Engineer: What surface does the antibody Fv cover on this SH3 domain-containing protein from Ascaridoidea?
Target: MMTSSENNTSNAEHEIRNDDKTKQICRVLYDFNANADDEITIKAGDCVIIEGRINDDWLYGYTISDKSKTGRFPTTYVTQ
Starting Fv: VH: EVKLQESGGGLVQPGGSLKLSCATSGFTLNDYNMYWVRQTPEKRLEWVAYITWNNGDTYYPDTVKGRFTISRDNAKNTLYLQMSRLKSEDTAMYYCARLEYGRGLTYWGQGTTVTVSS VL: DIVLTQSPSSLSASLGDTITITCHASQNVGKHLSWYQQKPGNIPKLLIYKASKLYTGVPSRFSGSGSGTGFTLTISSLQPEDIATYYCQQDYSDSVTFGGGTKLEIK

Structure prediction before any mutation:
Amino acid sequence: MMTSSENNTSNAEHEIRNDDKTKQICRVLYDFNANADDEITIKAGDCVIIEGRINDDWLYGYTISDKSKTGRFPTTYVTQ
Amino acid sequence: EVKLQESGGGLVQPGGSLKLSCATSGFTLNDYNMYWVRQTPEKRLEWVAYITWNNGDTYYPDTVKGRFTISRDNAKNTLYLQMSRLKSEDTAMYYCARLEYGRGLTYWGQGTTVTVSS
Amino acid sequence: DIVLTQSPSSLSASLGDTITITCHASQNVGKHLSWYQQKPGNIPKLLIYKASKLYTGVPSRFSGSGSGTGFTLTISSLQPEDIATYYCQQDYSDSVTFGGGTKLEIK
């Protein structure tokens, strides 16, 4: 009998939280300065937490240093 | 160009099973959170499954949990919904949709109709 | 599950009117509330996300407001192409729910 635990392998949240197994942490390769209200500034050498992908050009997430700011940044500016 | 196309709907008796497919193109399927959403004859929208981009975790509302299974095959660019023990209240138009993370469901297929009737 | 209750379930309005649609959440969802438009015969389209942010290409006569449990969609200067059903949707938790819809007609 299939159990409901198969549906509970991850609790991906749409709000900023202390995340667990679903986080992908990537290192920032290049500085990117936010130029719109849905972008965040990232600095080379920092780490980002990726919450998800908007499209092929943009990721969505936050920096480890400031978890209160969530927004998009370029896919090619971080290691994947 | 991003495209989504559902198939596999049809008429089925209560207690029966169907497997829906969503053919995708223009993106890497495993890079995005993917959803199945149905619209009942009364025009209510109901989420019935989603699968997460990075680790493929699956989520369901209680109404279908244990009866429906979302899955994907990245090599075939296809999202699936396996439906079992179908009930009359499962009658609906079934859409697949792709999430723009942090925004919403911005790409939808045209839907496939499932009718559960004796 | 978080229940979203939309009001009204239907309304008729005249061209040029300003109308409002409300969405009440049974639990605090912060600003994780979106609005979708579904024109007759069409698929749903995202209008508003994060309670108040207009999606790309959405006319500025659409606006959204609210947080927590109470949310409002406002359509000013009503146009013929606004004939549609409007749905709110929350994605605050690991479940997703939609409101029951508000059918807008032009009289």

Analyst: Mainly the strands spanning target Ile50 to Asn55, plus nearby loops. Numbering is sequential along the target, heavy chain (HC) and light chain (LC). All structures and binding changes here are computed, not observed.

Engineer: Does swapping HC tyrosine 50 to arginine, asparagine 54 to isoleucine, tyrosine 101 to threonine and arginine 103 to tyrosine leave binding unchanged?

Analyst: No, predicted binding rises sharply, making this the parent sequence. The pose shifts, and previously idle HC position 50 forms a salt bridge with target Asp19. HC Ile54 trades a hydrogen bond to target Thr22 for packing along Thr22 to Gln24. HC Thr101 keeps tyrosine's contacts and adds a hydrogen bond to target Arg53's backbone. HC Tyr103 hydrogen-bonds to target Asp38, replacing a salt bridge but removing a positive charge near target Arg72. Any of these could contribute.

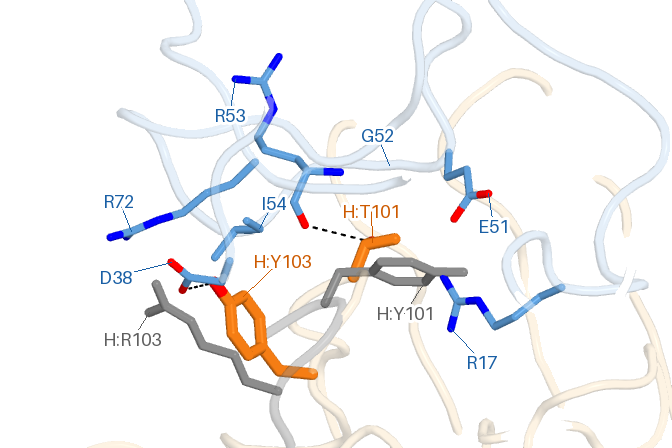
HC tyrosine 101 to threonine and arginine 103 to tyrosine near target Asp38 and Arg53, with old side chains gray, new ones orange and target residues blue. Each close-up shows one of several predicted models, with close polar atoms joined by dashes; the description keeps to bonds found in a majority of the models.

Engineer: True or false: HC tyrosine 32 to arginine and tyrosine 103 to phenylalanine, with LC lysine 53 to arginine and serine 93 to glycine, would outperform the parent sequence.

Analyst: False, it is predicted to underperform badly, with no reliable pose. HC Tyr32 rests against target Arg53 and hydrogen-bonds to Asp56, so arginine there might meet repulsion. Phenylalanine lacks the hydroxyl for bonding to target Asp38.

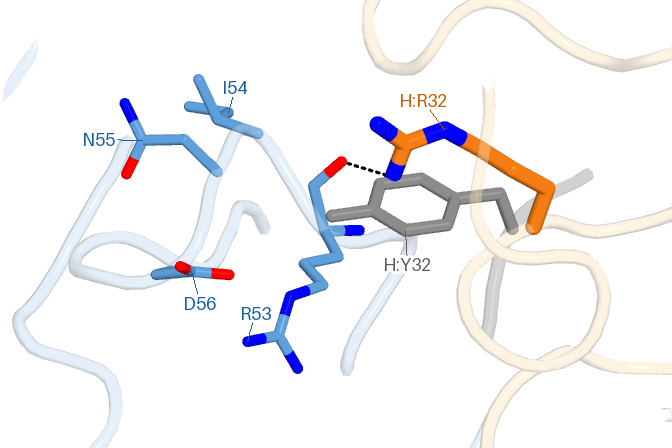
HC tyrosine 32 to arginine, with target Arg53 to Asp56.

Engineer: Describe the effect of HC aspartate 31 to valine with LC tyrosine 92 to lysine.

Analyst: Predicted affinity holds steady, so the parent sequence stays. Valine still lies against target Arg53. Lysine gives up tyrosine's contacts with target Arg17 and Asn18, and the bridge to Asp19 disappears, suggesting that region is dispensable.

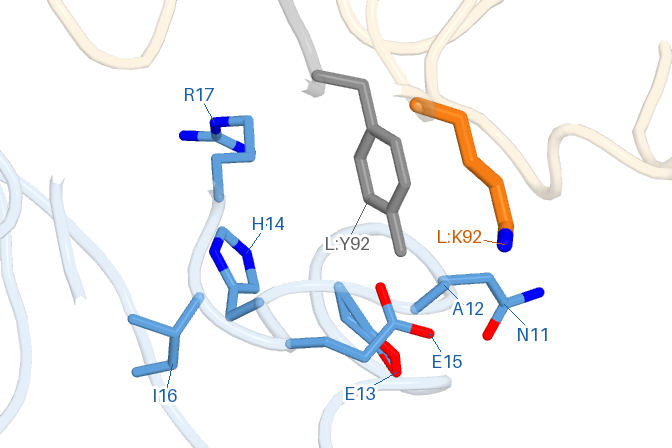
LC tyrosine 92 to lysine, with target Asn11 to Arg17.

Engineer: Do HC tyrosine 32 to tryptophan and isoleucine 54 to methionine improve or spoil binding?

Analyst: They spoil predicted binding severely, leaving the pose uncertain. Tryptophan is bulkier and lacks tyrosine's hydroxyl for target Asp56, while flexible methionine may fit less snugly along target Thr22 to Gln24.

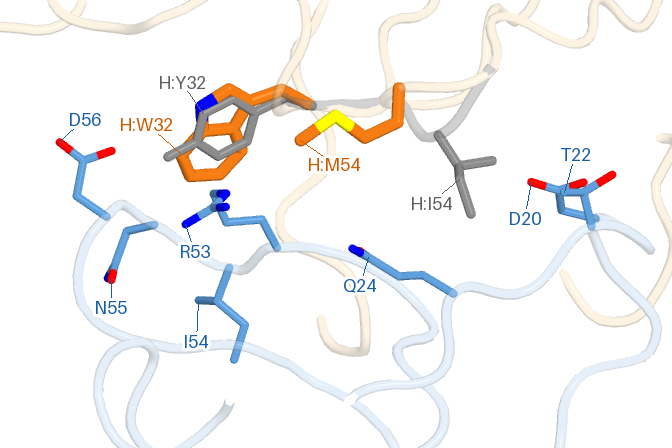
HC tyrosine 32 to tryptophan and isoleucine 54 to methionine, overlaid on the parent pose near target Thr22 and Asp56.

Engineer: Does HC glycine 26 to proline with LC tyrosine 92 to lysine hurt binding?

Analyst: No, it helps in the prediction, and this becomes the parent sequence. The pose shifts, proline grazes target Asp56 where glycine made no lasting contact, and lysine again lets go of target Arg17 and Asn18. Proline may stiffen the first HC binding loop, but the contacts don't explain the gain.

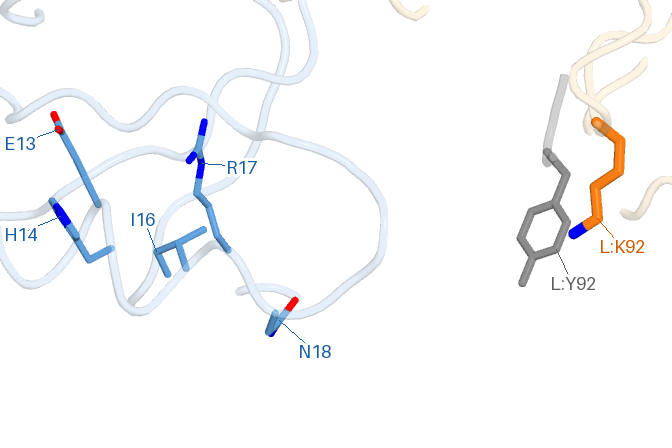
LC tyrosine 92 to lysine, with target Arg17 and Asn18.

Engineer: Is binding unchanged by HC leucine 99 to aspartate, threonine 101 to aspartate and glycine 102 to tyrosine, plus LC lysine 50 to leucine?

Analyst: No, predicted binding drops steeply and no dependable pose emerges. Aspartate at HC 101 would face negatively charged target Glu51, tyrosine may crowd target Tyr60, and leucine cannot keep LC Lys50's hydrogen bond to that residue.

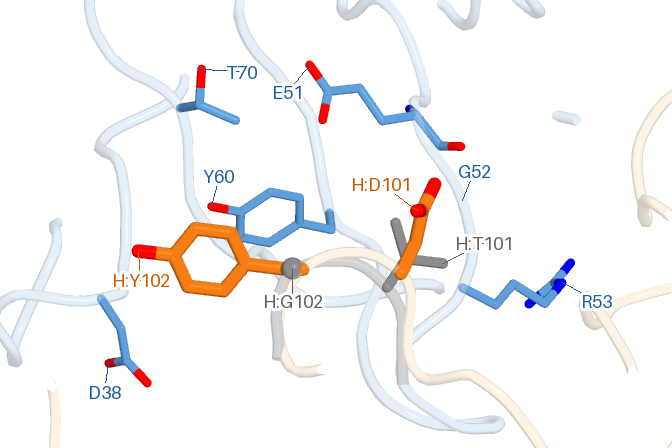
HC threonine 101 to aspartate and glycine 102 to tyrosine, overlaid on the parent pose near target Glu51 and Tyr60.

Engineer: True or false: HC aspartate 31 to valine, isoleucine 54 to methionine, leucine 99 to glutamate and threonine 101 to leucine would beat the parent sequence.

Analyst: False, it is predicted to fall far behind, without a trustworthy pose. Leucine removes HC Thr101's hydroxyl beside target Arg53's backbone, and glutamate brings charge near hydrophobic target Ile54. Blame can't be apportioned.

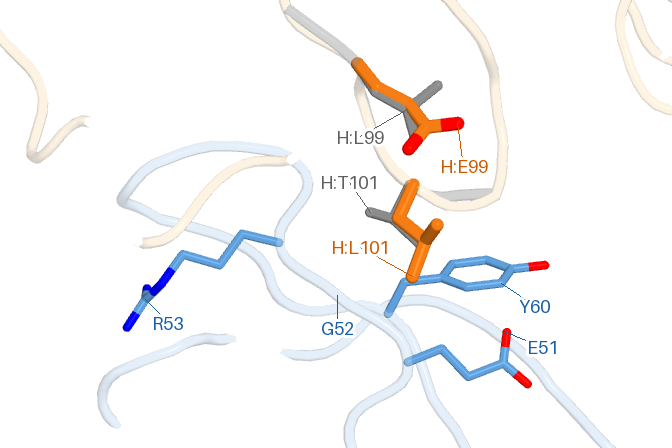
HC threonine 101 to leucine and leucine 99 to glutamate, overlaid on the parent pose near target Glu51 to Arg53.

Engineer: What follows from HC arginine 98 to methionine, glutamate 100 to isoleucine, glycine 102 to methionine and tyrosine 103 to methionine?

Analyst: Predicted affinity falls sharply, and the pose is unresolved. Methionine cannot reproduce HC Arg98's hydrogen bond to target Ile54's backbone, or HC Tyr103's to target Asp38. Greasier side chains apparently don't compensate.

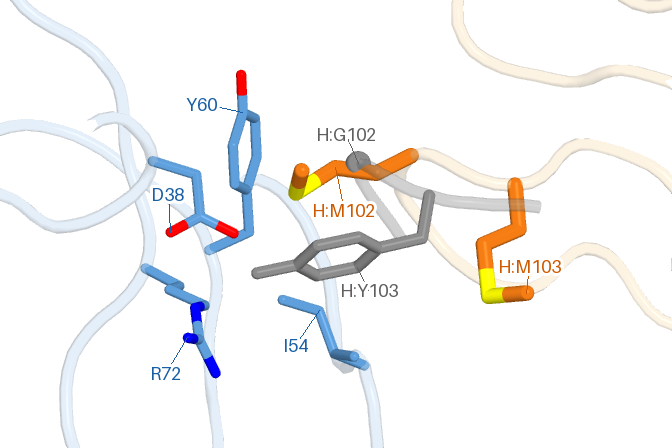
HC glycine 102 and tyrosine 103 to methionine, with target Asp38, Ile54 and Tyr60.

Engineer: Do HC aspartate 31 to valine and threonine 101 to leucine help or harm binding?

Analyst: They greatly harm predicted binding, with no convincing pose. Valine was tolerated earlier, so leucine is the likelier cause. Both threonine and the original, larger tyrosine paired with target Arg53's backbone, suggesting shape or polarity matters more than size.

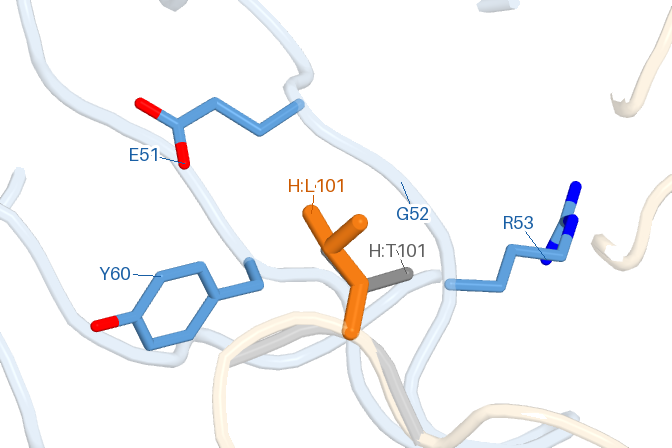
HC threonine 101 to leucine, overlaid on the parent pose near target Arg53 and Tyr60.

Engineer: Does HC aspartate 31 to valine with LC aspartate 91 to asparagine hurt binding?

Analyst: No, predicted binding is essentially unchanged. Valine loses this parent's salt bridge to target Arg53 but keeps the packing, which may suffice. Asparagine only brushes target Arg17.

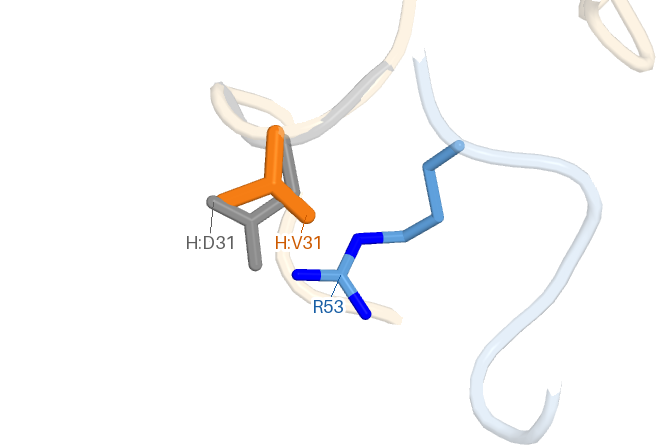
HC aspartate 31 to valine beside target Arg53, with the parent overlaid on the new pose.

Engineer: Do HC proline 26 to asparagine, phenylalanine 27 to alanine, asparagine 55 to phenylalanine and tyrosine 103 to tryptophan leave binding unchanged?

Analyst: No, predicted binding plunges, and the placement is unreliable. Phenylalanine cannot make HC Asn55's hydrogen bond to target Thr22, tryptophan may fit poorly beside target Asp38, and the other swaps could loosen their loop.

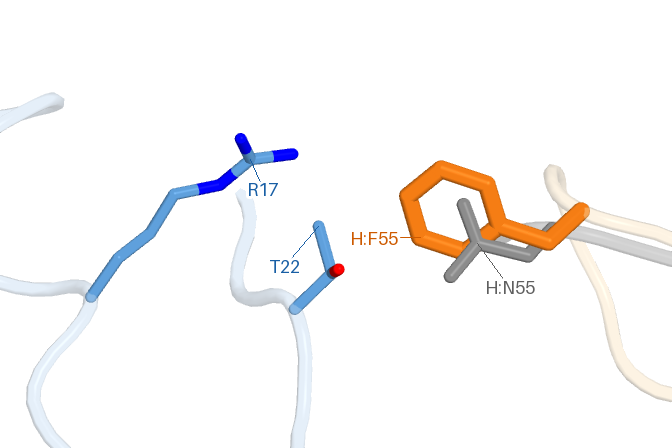
HC asparagine 55 to phenylalanine, overlaid on the parent pose near target Arg17 and Thr22.

Engineer: True or false: HC aspartate 31 to glutamate, tyrosine 32 to arginine, threonine 101 to asparagine and tyrosine 103 to leucine would outperform the parent sequence.

Analyst: False, it is predicted to do far worse, with no credible pose. The swaps alter side chains holding target Arg53, Asp56 and Asp38 simultaneously, so none can be singled out.

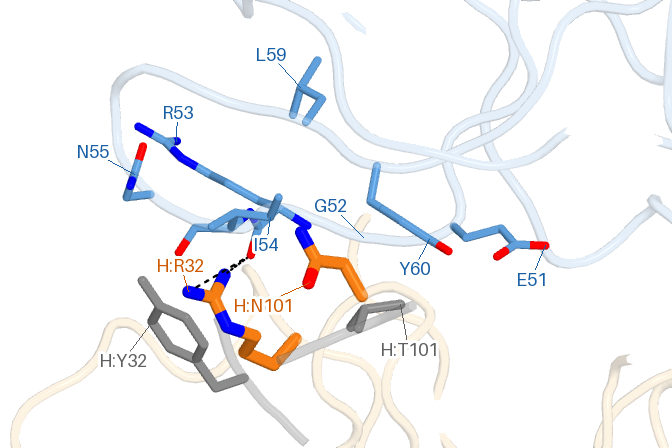
HC threonine 101 to asparagine and tyrosine 32 to arginine, with target Glu51 to Asn55.

Engineer: Describe the effect of HC proline 26 to asparagine, tyrosine 32 to asparagine and tyrosine 103 to valine, with LC tyrosine 49 to phenylalanine.

Analyst: Predicted affinity falls heavily. The Fv sits differently, and no swapped residue keeps a lasting contact. Asparagine and valine may be too short to reach target Asp56 and Asp38 as the HC tyrosines do.

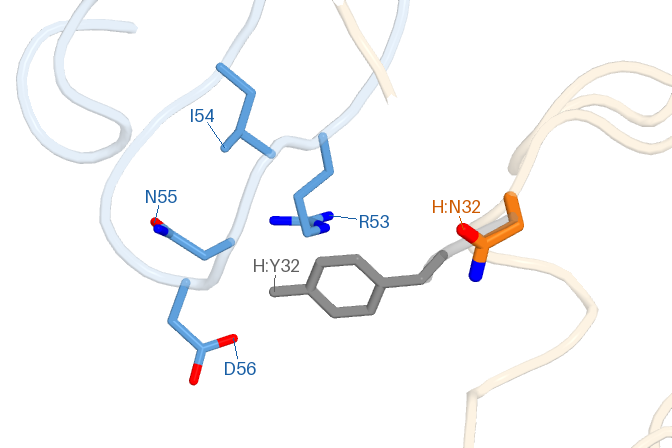
HC tyrosine 32 to asparagine, with target Arg53 to Asp56.

Engineer: Do LC aspartate 91 to asparagine and serine 93 to glycine improve or spoil binding?

Analyst: Neither, by prediction. These positions make no sustained target contact before or after, which probably explains the tolerance.

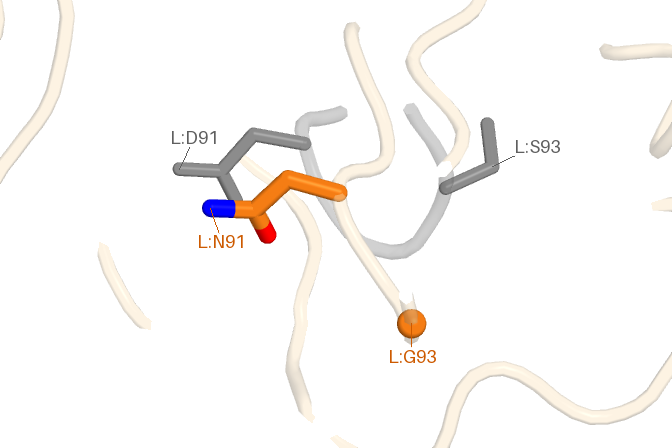
LC aspartate 91 to asparagine and serine 93 to glycine, with no target residue close enough to draw.

Engineer: Do HC asparagine 55 to threonine and tyrosine 103 to isoleucine hurt binding?

Analyst: Yes, predicted binding suffers greatly. Threonine preserves the contacts with target Thr22. Isoleucine still touches target Ile54 but loses the hydrogen bond to Asp38, making it the stronger suspect. The pose also shifts, and HC Trp53 loses its bond to target Glu51's backbone.

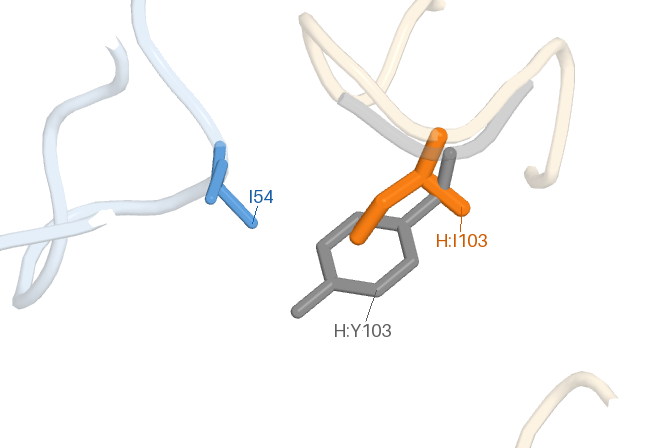
HC tyrosine 103 to isoleucine beside target Ile54, with the parent overlaid on the new pose.

Engineer: Do HC aspartate 31 to valine and aspartate 57 to asparagine leave binding unchanged?

Analyst: Yes, predicted binding is about the same. Valine again keeps the packing on target Arg53, and HC position 57 stays out of contact. HC Arg98's bond to target Ile54 disappears without evident cost.

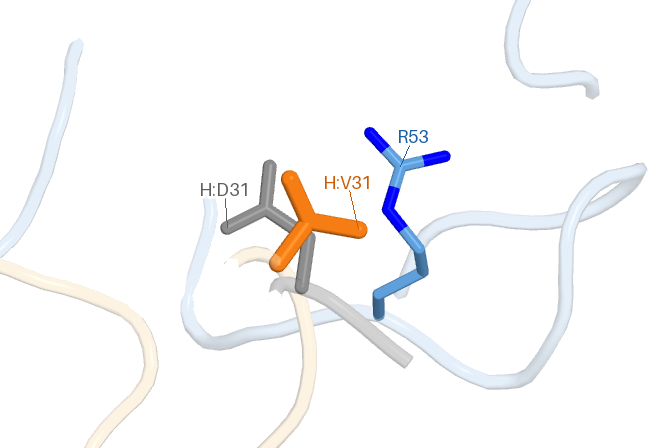
HC aspartate 31 to valine, with target Arg53.

Engineer: Which design comes out best?

Analyst: The parent sequence from step five, carrying HC Pro26, Arg50, Ile54, Thr101 and Tyr103 with LC Lys92. It is predicted to bind far better than the start, with moderate confidence in the interface.
Final Fv: VH: EVKLQESGGGLVQPGGSLKLSCATSPFTLNDYNMYWVRQTPEKRLEWVARITWINGDTYYPDTVKGRFTISRDNAKNTLYLQMSRLKSEDTAMYYCARLETGYGLTYWGQGTTVTVSS VL: DIVLTQSPSSLSASLGDTITITCHASQNVGKHLSWYQQKPGNIPKLLIYKASKLYTGVPSRFSGSGSGTGFTLTISSLQPEDIATYYCQQDKSDSVTFGGGTKLEIK

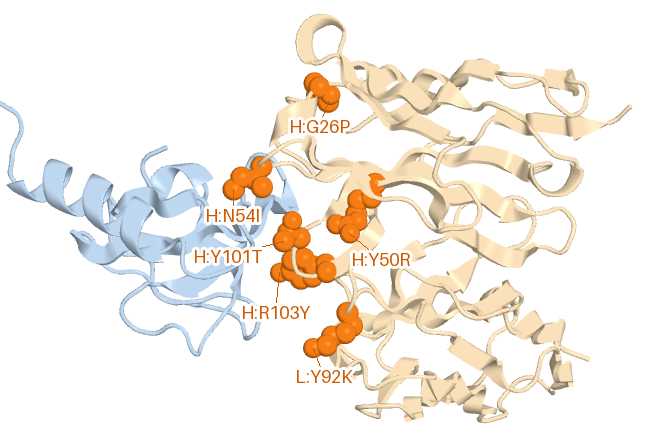
The final complex, target pale blue and binder pale orange, with side chains differing from the start as orange spheres.

Engineer: What does this target want from a binder?

Analyst: The predictions favor an HC-led grip on target Ile50 to Asp56: aromatic Trp53 over the strand, small polar Thr101 bonding to its backbone, and tyrosines at 32 and 103 combining packing with hydrogen bonds to target Asp56 and Asp38. Branched HC Ile54 and polar HC Asn55 cover target Thr22, while LC Lys50 bonds to target Tyr60. HC 31 accepts aspartate or valine, and LC 91 and 93 appear forgiving. Though the swaps always come in groups, the predictions argue against replacing those two tyrosines, putting leucine at HC 101, or adding acidic residues at HC 99 and 101.